A binder at this site had to cope with mixed chemistry: oily and aromatic side chains on helices, a loop with backbone groups open to hydrogen bonding, and a negatively charged glutamate. The target was a helix-turn-helix transcriptional regulator from Streptomyces, and the binder was a nanobody. Every structure and outcome here came from computational prediction, with nothing measured.

Target sequence: MRTRPSPPPGLIYIGDTASGPGIASRLGITPGTVRKWRMKGRGPQTFKVGGRVVAREHAVAEYIAAQERA

Starting nanobody, numbered sequentially: QVQLVESGGGSVQAGGSLRLSCAASGSIDDILLMAWFRQAPGKGREGVAVILANGSPYDAVKGRFTISQDNAKNTLYLQMNSLKPEDTAMYYCAASKRPVSLERIFKPKYYKYWGQGTQVTVSS

A model of the two together, with the target as the first chain:
Amino acid sequence: MRTRPSPPPGLIYIGDTASGPGIASRLGITPGTVRKWRMKGRGPQTFKVGGRVVAREHAVAEYIAAQERA
Amino acid sequence: QVQLVESGGGSVQAGGSLRLSCAASGSIDDILLMAWFRQAPGKGREGVAVILANGSPYDAVKGRFTISQDNAKNTLYLQMNSLKPEDTAMYYCAASKRPVSLERIFKPKYYKYWGQGTQVTVSS
């Protein structure tokens, strides 16, 4: 069974879905590294929806832009 | 904190091949990008190839240069084929611990760590 629910509009999961790259791919890292970063308070802001970790799509873009300016 | 040492440069005739290596050491666990840049006399540094921490490669010299890395290692490679005199430059290994958008990964300003460079000279 390969059903992957789409994230709510404007949100992305840690891993890739049919709707596009997830948090990990956008940052150029693995899903495991995203989870490790969450535990250490590093990375874009995340939260849970329905037991799954998500980020707002623009929050990931803003995080990258902020790191580029630093 | 991060030390990068390039090797493998040299002189070669047009049409030839070279493989560059870059050994990374120090505080390297949090490197997110590694890249090859080059600088020809009188020009700025330009990006040649980038590899992301998840292994995704990107190249600027389509079809001729291939970036790769050792699975267990902190060694970055650049395979250069079909070399042309215009490829003559000092080649630098670079690394970043910060994420960079895909449209900016070839810009040198986003890389904090640099090697000393290795010269590649291609004669006709």
């Amino acid at each position: 069974m390969r059903t992957r629910p789409s994230p709510p509009p404007g949100l992305i999961y840690i891993g890739d879905t049919a709707s596009g790259p997830g948090i990990a791919s956008r940052l150029g890292i693995t899903p495991g590294t995203v989870r490790k970063w969450r535990m250490k308070g590093r990375g874009p802001q995340t939260f849970k929806v329905g037991g799954r970790v998500v980020a707002r799509e623009h929050a990931v873009a803003e995080y990258i832009a902020a790191q580029e300016r630093a | 904190q991060v030390q990068l040492v390039e090797s493998g440069g040299g002189s070669v005739q047009a049409g030839g091949s070279l493989r560059l290596s870059c050994a990374a050491s120090g505080s390297i666990d949090d490197i997110l990008l590694m890249a090859w840049f080059r600088q020809a006399p009188g020009k700025g540094r330009e990006g040649v190839a980038v590899i992301l921490a998840n292994g995704s490669p990107y190249d600027a010299v389509k079809g001729r240069f291939t970036i790769s890395q050792d699975n267990a290692k902190n060694t970055l490679y650049l395979q250069m084929n079909s070399l042309k005199p215009e490829d003559t430059a000092m080649y630098y290994c670079a690394a970043s611990k910060r994420p960079v958008s895909l449209e900016r990964i070839f810009k040198p300003k986003y890389y904090k760590y640099w090697g000393q460079g290795t010269q590649v000279t291609v004669s006709s």

At the outset, the nanobody's CDR1 loop touched the target's Trp37, CDR2 lay along Gly28 and Ile29, and CDR3 met Gln67, Glu68 and Ala70. Each round mutated the incumbent, the best nanobody so far, and was judged against it.

Consider first tryptophan in place of Ser101, which sharply worsened predicted binding. This CDR3 serine had hydrogen-bonded to the target's Glu68 through both backbone and side chain. The variant could not be placed reliably, perhaps because it lacked the small hydroxyl suited to that carboxylate.

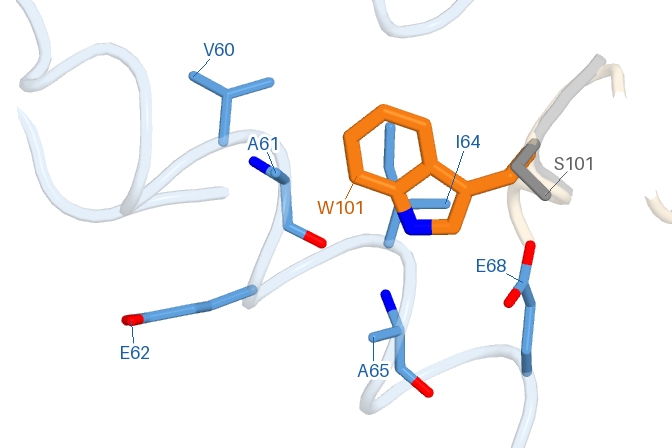
Tryptophan in place of Ser101, overlaid on the earlier pose near target Ile64, Ala65 and Glu68, with the old side chain gray, the new orange and the target blue. Only one of the repeated predictions is pictured each time, with dashes for its possible hydrogen bonds; the description keeps to bonds found in a majority of the models.

Round two put valine in place of Pro99, and predicted affinity rose. Proline had touched only the target's Gln67, whereas valine also reached Trp37, Tyr63 and Ile64, probably burying more hydrophobic surface. Neighbouring Arg98 gained hydrogen bonds to the target's backbone. This variant became the incumbent.

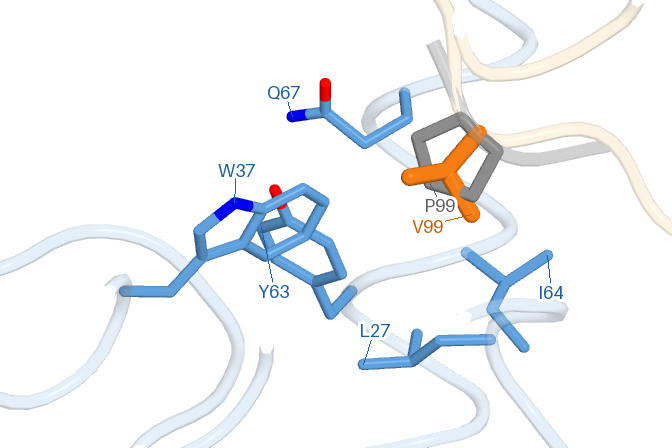
Valine in place of Pro99, beside target Trp37, Tyr63, Ile64 and Gln67.

With serine in place of Glu103, predicted binding held steady. Neither side chain made lasting contact from this CDR3 position, so the charge seemed dispensable. The incumbent stayed.

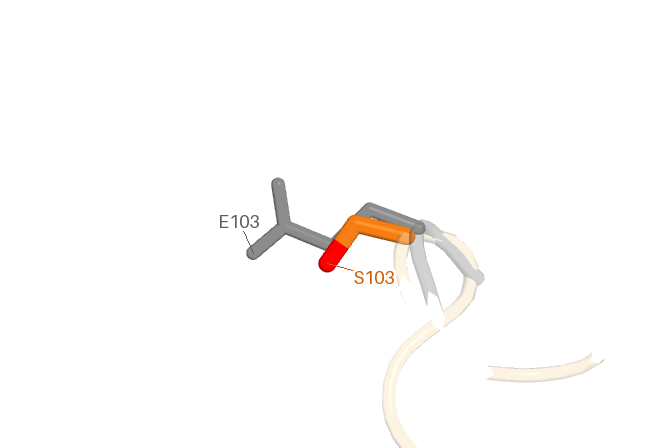
Serine in place of Glu103, with no target residue close enough to draw.

A variant with proline in place of Val99, glycine in place of Ser101 and lysine in place of Tyr110 was modelled as a far poorer binder, without a dependable pose. Proline had been workable at the start, so suspicion fell more on the other mutations, which both removed side chains touching the target's Glu68.

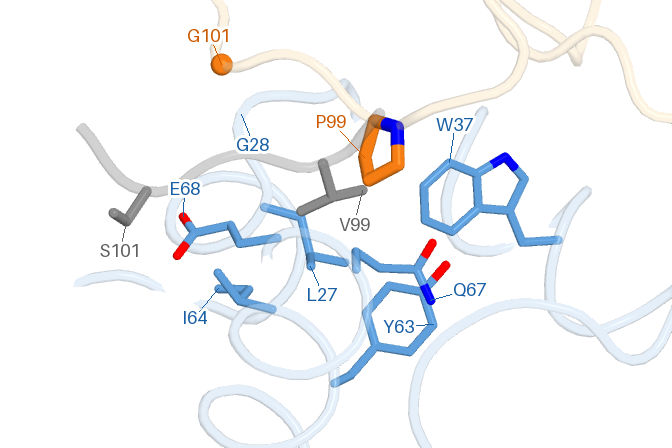
Proline in place of Val99 and glycine in place of Ser101, near target Trp37, Gln67 and Glu68.

Consider next serine in place of Lys107, which left predicted binding about the same. This CDR3 position had no steady hold on the target before or after, and the mutation was not kept.

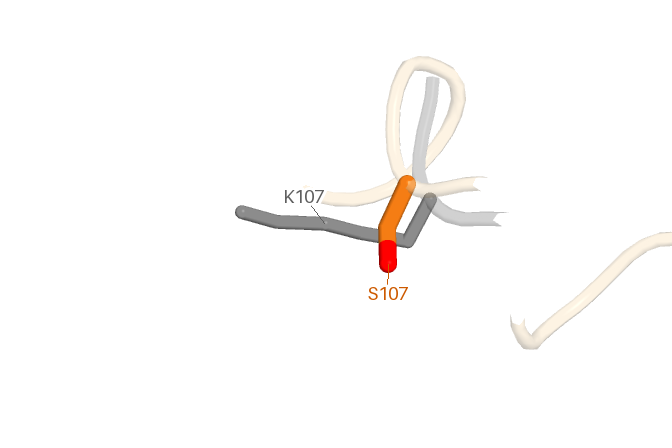
Serine in place of Lys107, with no target residue in drawing range.

Round six put methionine in place of Leu32, and computed affinity fell. Methionine kept this CDR1 position's contact with the target's Trp37 and added Ile29, so the contacts alone did not explain the decline. Leucine's shorter, less flexible side chain may have fitted better.

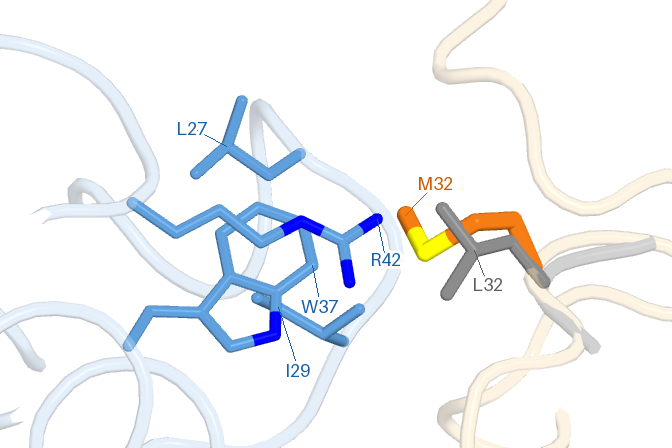
Methionine in place of Leu32, beside target Ile29 and Trp37.

With isoleucine in place of Leu52, aspartate in place of Asn54 and phenylalanine in place of Tyr110, predicted binding weakened greatly, and no convincing complex emerged. Both CDR2 residues had rested against the target's Gly28, with Asn54 hydrogen-bonding backbone to backbone. A charge beside that loop may have been costly, though no mutation was tested alone.

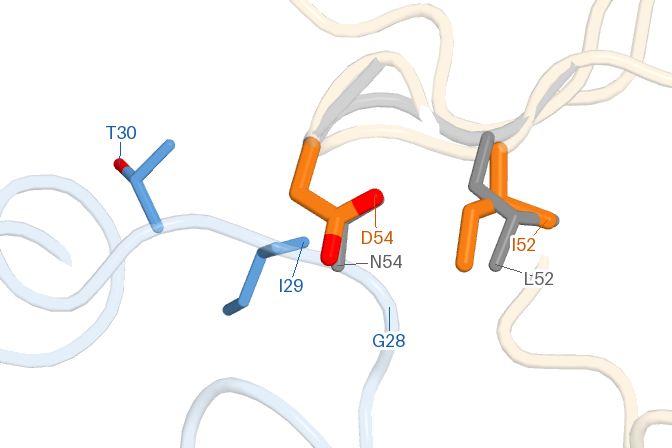
Isoleucine in place of Leu52 and aspartate in place of Asn54, overlaid on the earlier pose by target Gly28, Ile29 and Thr30.

The variant carrying phenylalanine in place of Leu32 and isoleucine in place of Ser101 bound far worse in the prediction, its position uncertain. It set a bulkier group by the target's Trp37 and removed the hydroxyl that had served Glu68. Either could have been responsible.

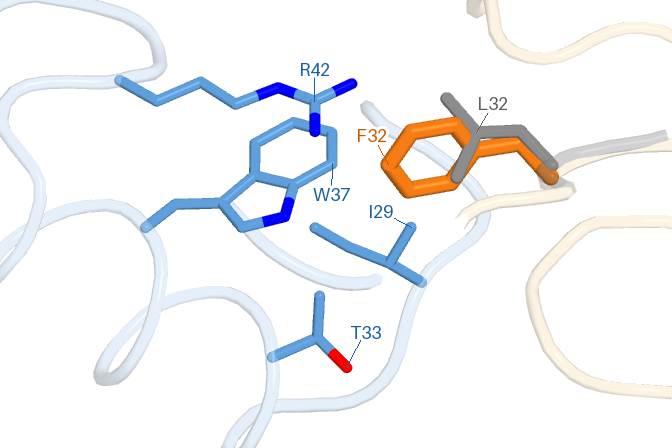
Phenylalanine in place of Leu32, overlaid on the earlier pose near target Ile29 and Trp37.

Consider arginine in place of Ser56 together with isoleucine in place of Val100, which improved predicted binding. Position 56 in CDR2 stayed clear of the target, and isoleucine only grazed its Glu68. Val99, however, gained contact with the target's Leu27 and a backbone hydrogen bond to Gln67, while Arg98 lost its hydrogen bonds. CDR3 had perhaps settled differently. Both mutations were carried forward.

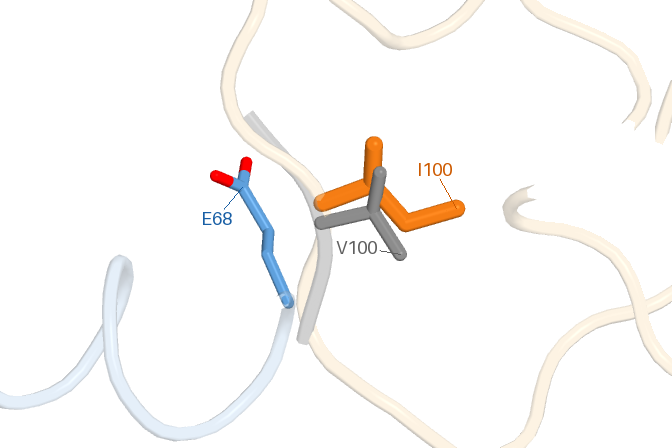
Isoleucine in place of Val100, near target Glu68.

Round ten put isoleucine in place of Leu32 and arginine in place of Asn54, and predicted affinity fell steeply. With no trustworthy pose, it was unclear whether the altered branching by the target's Trp37 or the long cation by its Gly28 and Ile29 mattered more.

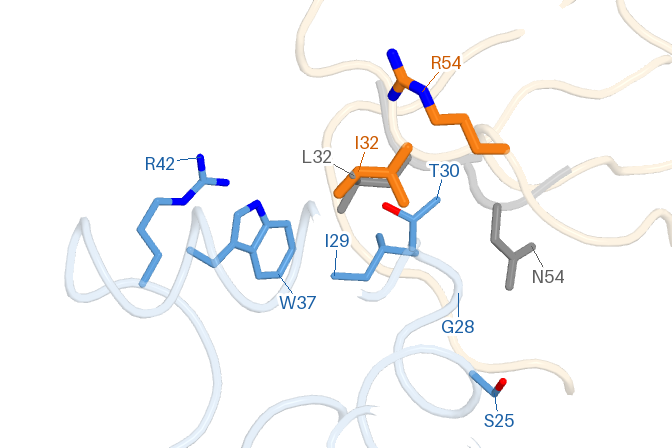
Isoleucine in place of Leu32 and arginine in place of Asn54, near target Gly28, Ile29 and Trp37.

With glycine in place of Leu33, valine in place of Ile100 and valine in place of Ile105, modelled binding weakened. None of these positions had gripped the target, but Val99 lost its hydrogen bond to the target's Gln67. Trimming side chains may have loosened support for the binding loops.

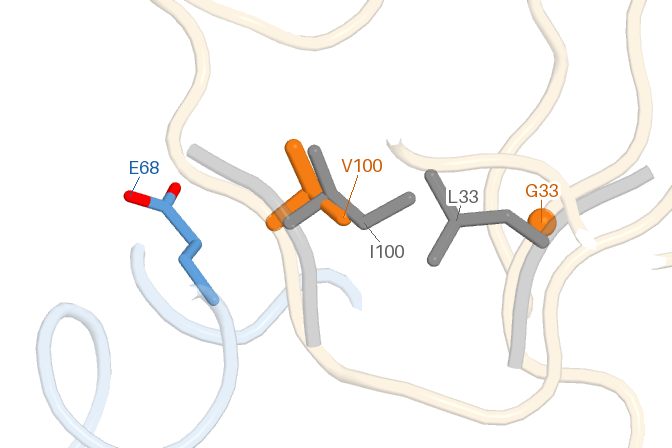
Glycine in place of Leu33 and valine in place of Ile100, with target Glu68.

A variant with glutamate in place of Lys97, phenylalanine in place of Arg98 and alanine in place of Val99 was predicted to bind far worse and could not be docked with confidence. It reversed a charge near the target's Arg42, replaced the arginine lying against Gln67 and Ala70, and shrank the side chain touching Leu27 and Ile64. The effects could not be separated.

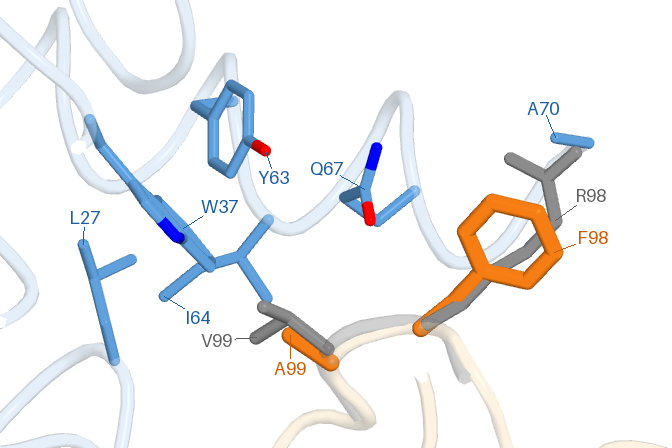
Phenylalanine in place of Arg98 and alanine in place of Val99, overlaid on the earlier pose near target Ile64, Gln67 and Ala70.

Consider histidine in place of Asn54, phenylalanine in place of Val99 and tyrosine in place of Arg104, which together badly worsened predicted binding and left the pose unresolved. Tyrosine could not reproduce arginine's salt bridge to the target's Glu68, and the other rings may have crowded their sites.

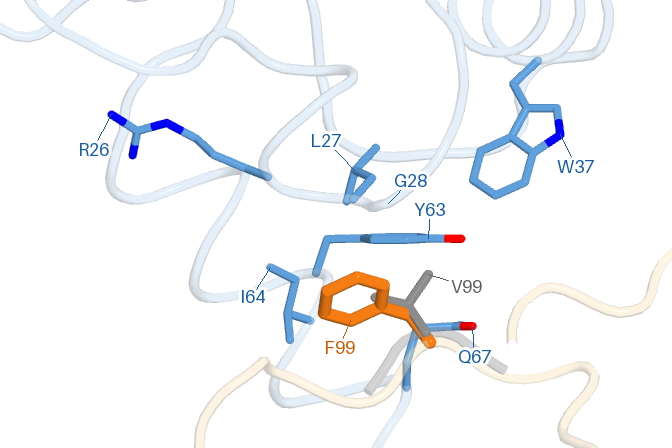
Phenylalanine in place of Val99, overlaid on the earlier pose among target Leu27, Trp37, Tyr63 and Ile64.

Round fourteen put arginine in place of Ile100, asparagine in place of Ser101 and histidine in place of Tyr110, and computed affinity dropped sharply. No credible binding mode remained. All these positions had bordered the target's Glu68, which suggested that polar or positive groups were not enough without the right geometry.

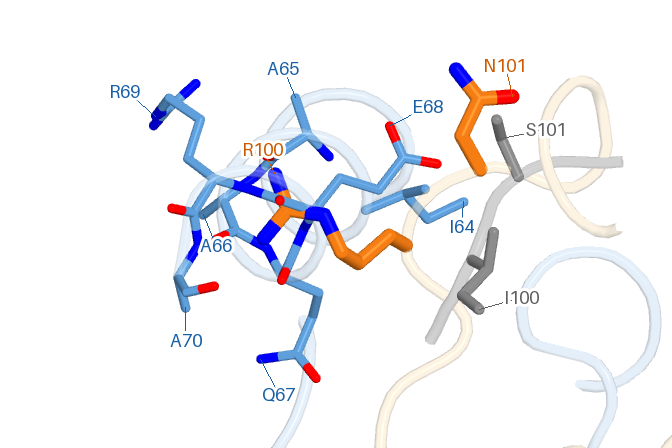
Arginine in place of Ile100 and asparagine in place of Ser101, overlaid on the earlier pose around target Glu68.

With glycine in place of Leu33 and valine in place of Ile100, this time leaving Ile105 alone, predicted binding again weakened. Valine rested against the target's Glu68, but Val99 once more lost its hydrogen bond to Gln67. The mutation at 105 was therefore not needed for a decline.

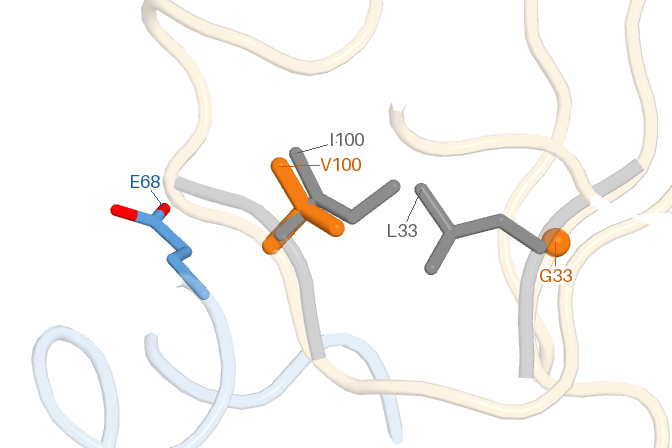
Glycine in place of Leu33 and valine in place of Ile100, shown with target Glu68.

The variant with arginine in place of Ser96 and glutamate in place of Leu102 behaved as an improved binder in the prediction. Serine had made no steady contact, whereas the longer arginine hydrogen-bonded to the backbone of the target's Gln67. That was a plausible source of the gain, since position 102 stayed off the target, but it was not isolated. The pair joined the incumbent, although Val99's hydrogen bond and Tyr110's contact lapsed.

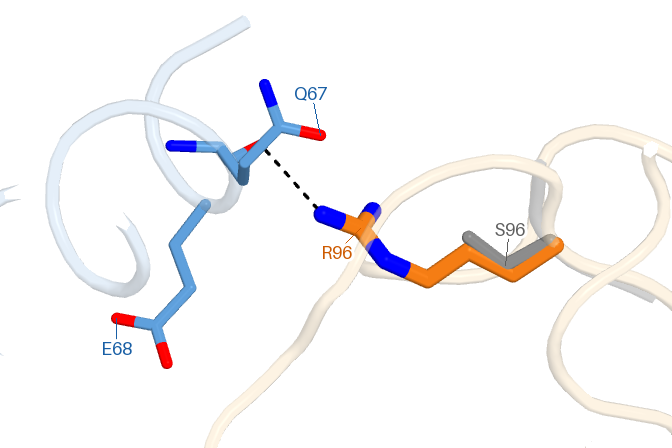
Arginine in place of Ser96, beside target Gln67 and Glu68.

Consider asparagine in place of Arg96, proline in place of Val99 and phenylalanine in place of Ser101, which worsened predicted binding. Asparagine fell short of the target's Gln67, and proline missed Trp37. Phenylalanine lay along the target's helix at Ala61, Ile64, Ala65 and Glu68, but without serine's hydrogen bonds. A ring could evidently fit here, yet its contacts apparently did not repay the combined losses.

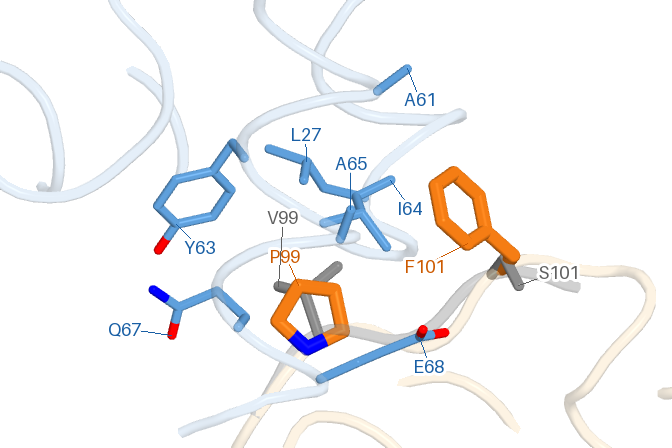
Proline in place of Val99 and phenylalanine in place of Ser101, near target Tyr63, Ile64, Ala65 and Glu68.

Round eighteen put threonine in place of Pro57, valine in place of Ile100 and serine in place of Glu103, and predicted affinity rose. Positions 57 and 103 stayed off the target, and valine touched its Glu68 as isoleucine had. Val99 regained its hydrogen bond to Gln67 and Tyr110 its contact with Glu68, suggesting an indirect effect. All three mutations were kept. Valine's presence here also made Gly33 the likelier culprit earlier.

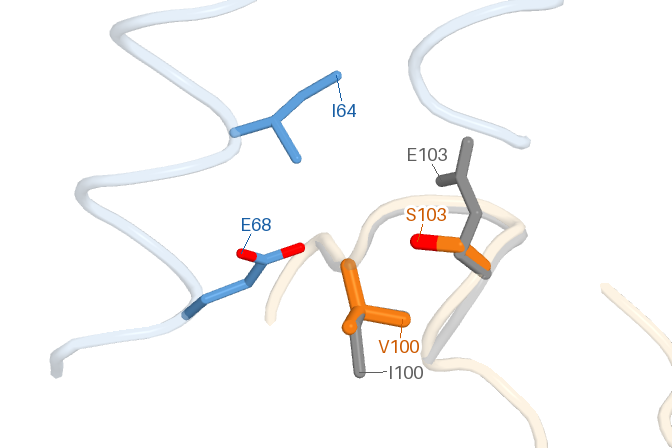
Valine in place of Ile100 and serine in place of Glu103, with target Ile64 and Glu68.

That design was the best overall, with a confidently modelled interface and far better predicted binding than the start. Its net changes were Arg56, Thr57, Arg96, Val99, Glu102 and Ser103.

Final nanobody: QVQLVESGGGSVQAGGSLRLSCAASGSIDDILLMAWFRQAPGKGREGVAVILANGRTYDAVKGRFTISQDNAKNTLYLQMNSLKPEDTAMYYCAARKRVVSESRIFKPKYYKYWGQGTQVTVSS

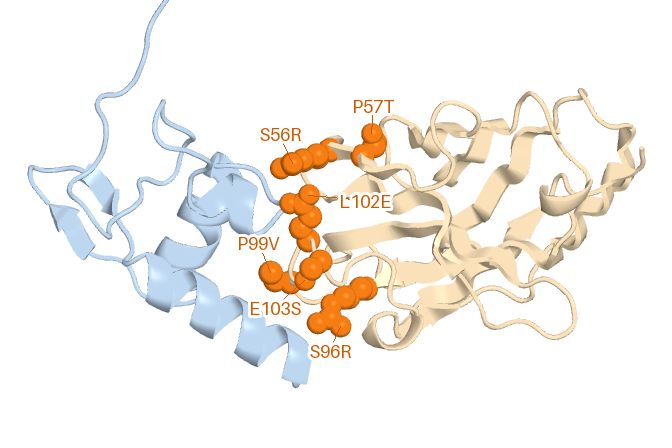
The final complex, with the target pale blue, the nanobody pale orange and side chains differing from the start as orange spheres.

For this target, the predictions favored a compact hydrophobic side chain at binder position 99, where valine met the target's Leu27, Trp37, Tyr63, Ile64 and Gln67. Around the target's Glu68 they favored keeping Ser101's small hydroxyl, Arg104's positive charge and Tyr110's ring, with valine or isoleucine at 100. Long arginines at 96 and 98 suited the stretch from Gln67 to Ala70. Leu32 was preferred against Trp37, while Leu52, Ala53 and Asn54 held the Gly28 loop, partly through backbone hydrogen bonds.

The predictions argued against replacing Ser101 or Leu32 and, less firmly because those mutations came in groups, against altering Asn54 or cutting Leu33 back to glycine. Positions 103 and 107 tolerated serine, and extra contacts counted for little unless the fit and hydrogen bonds already in place appeared to survive.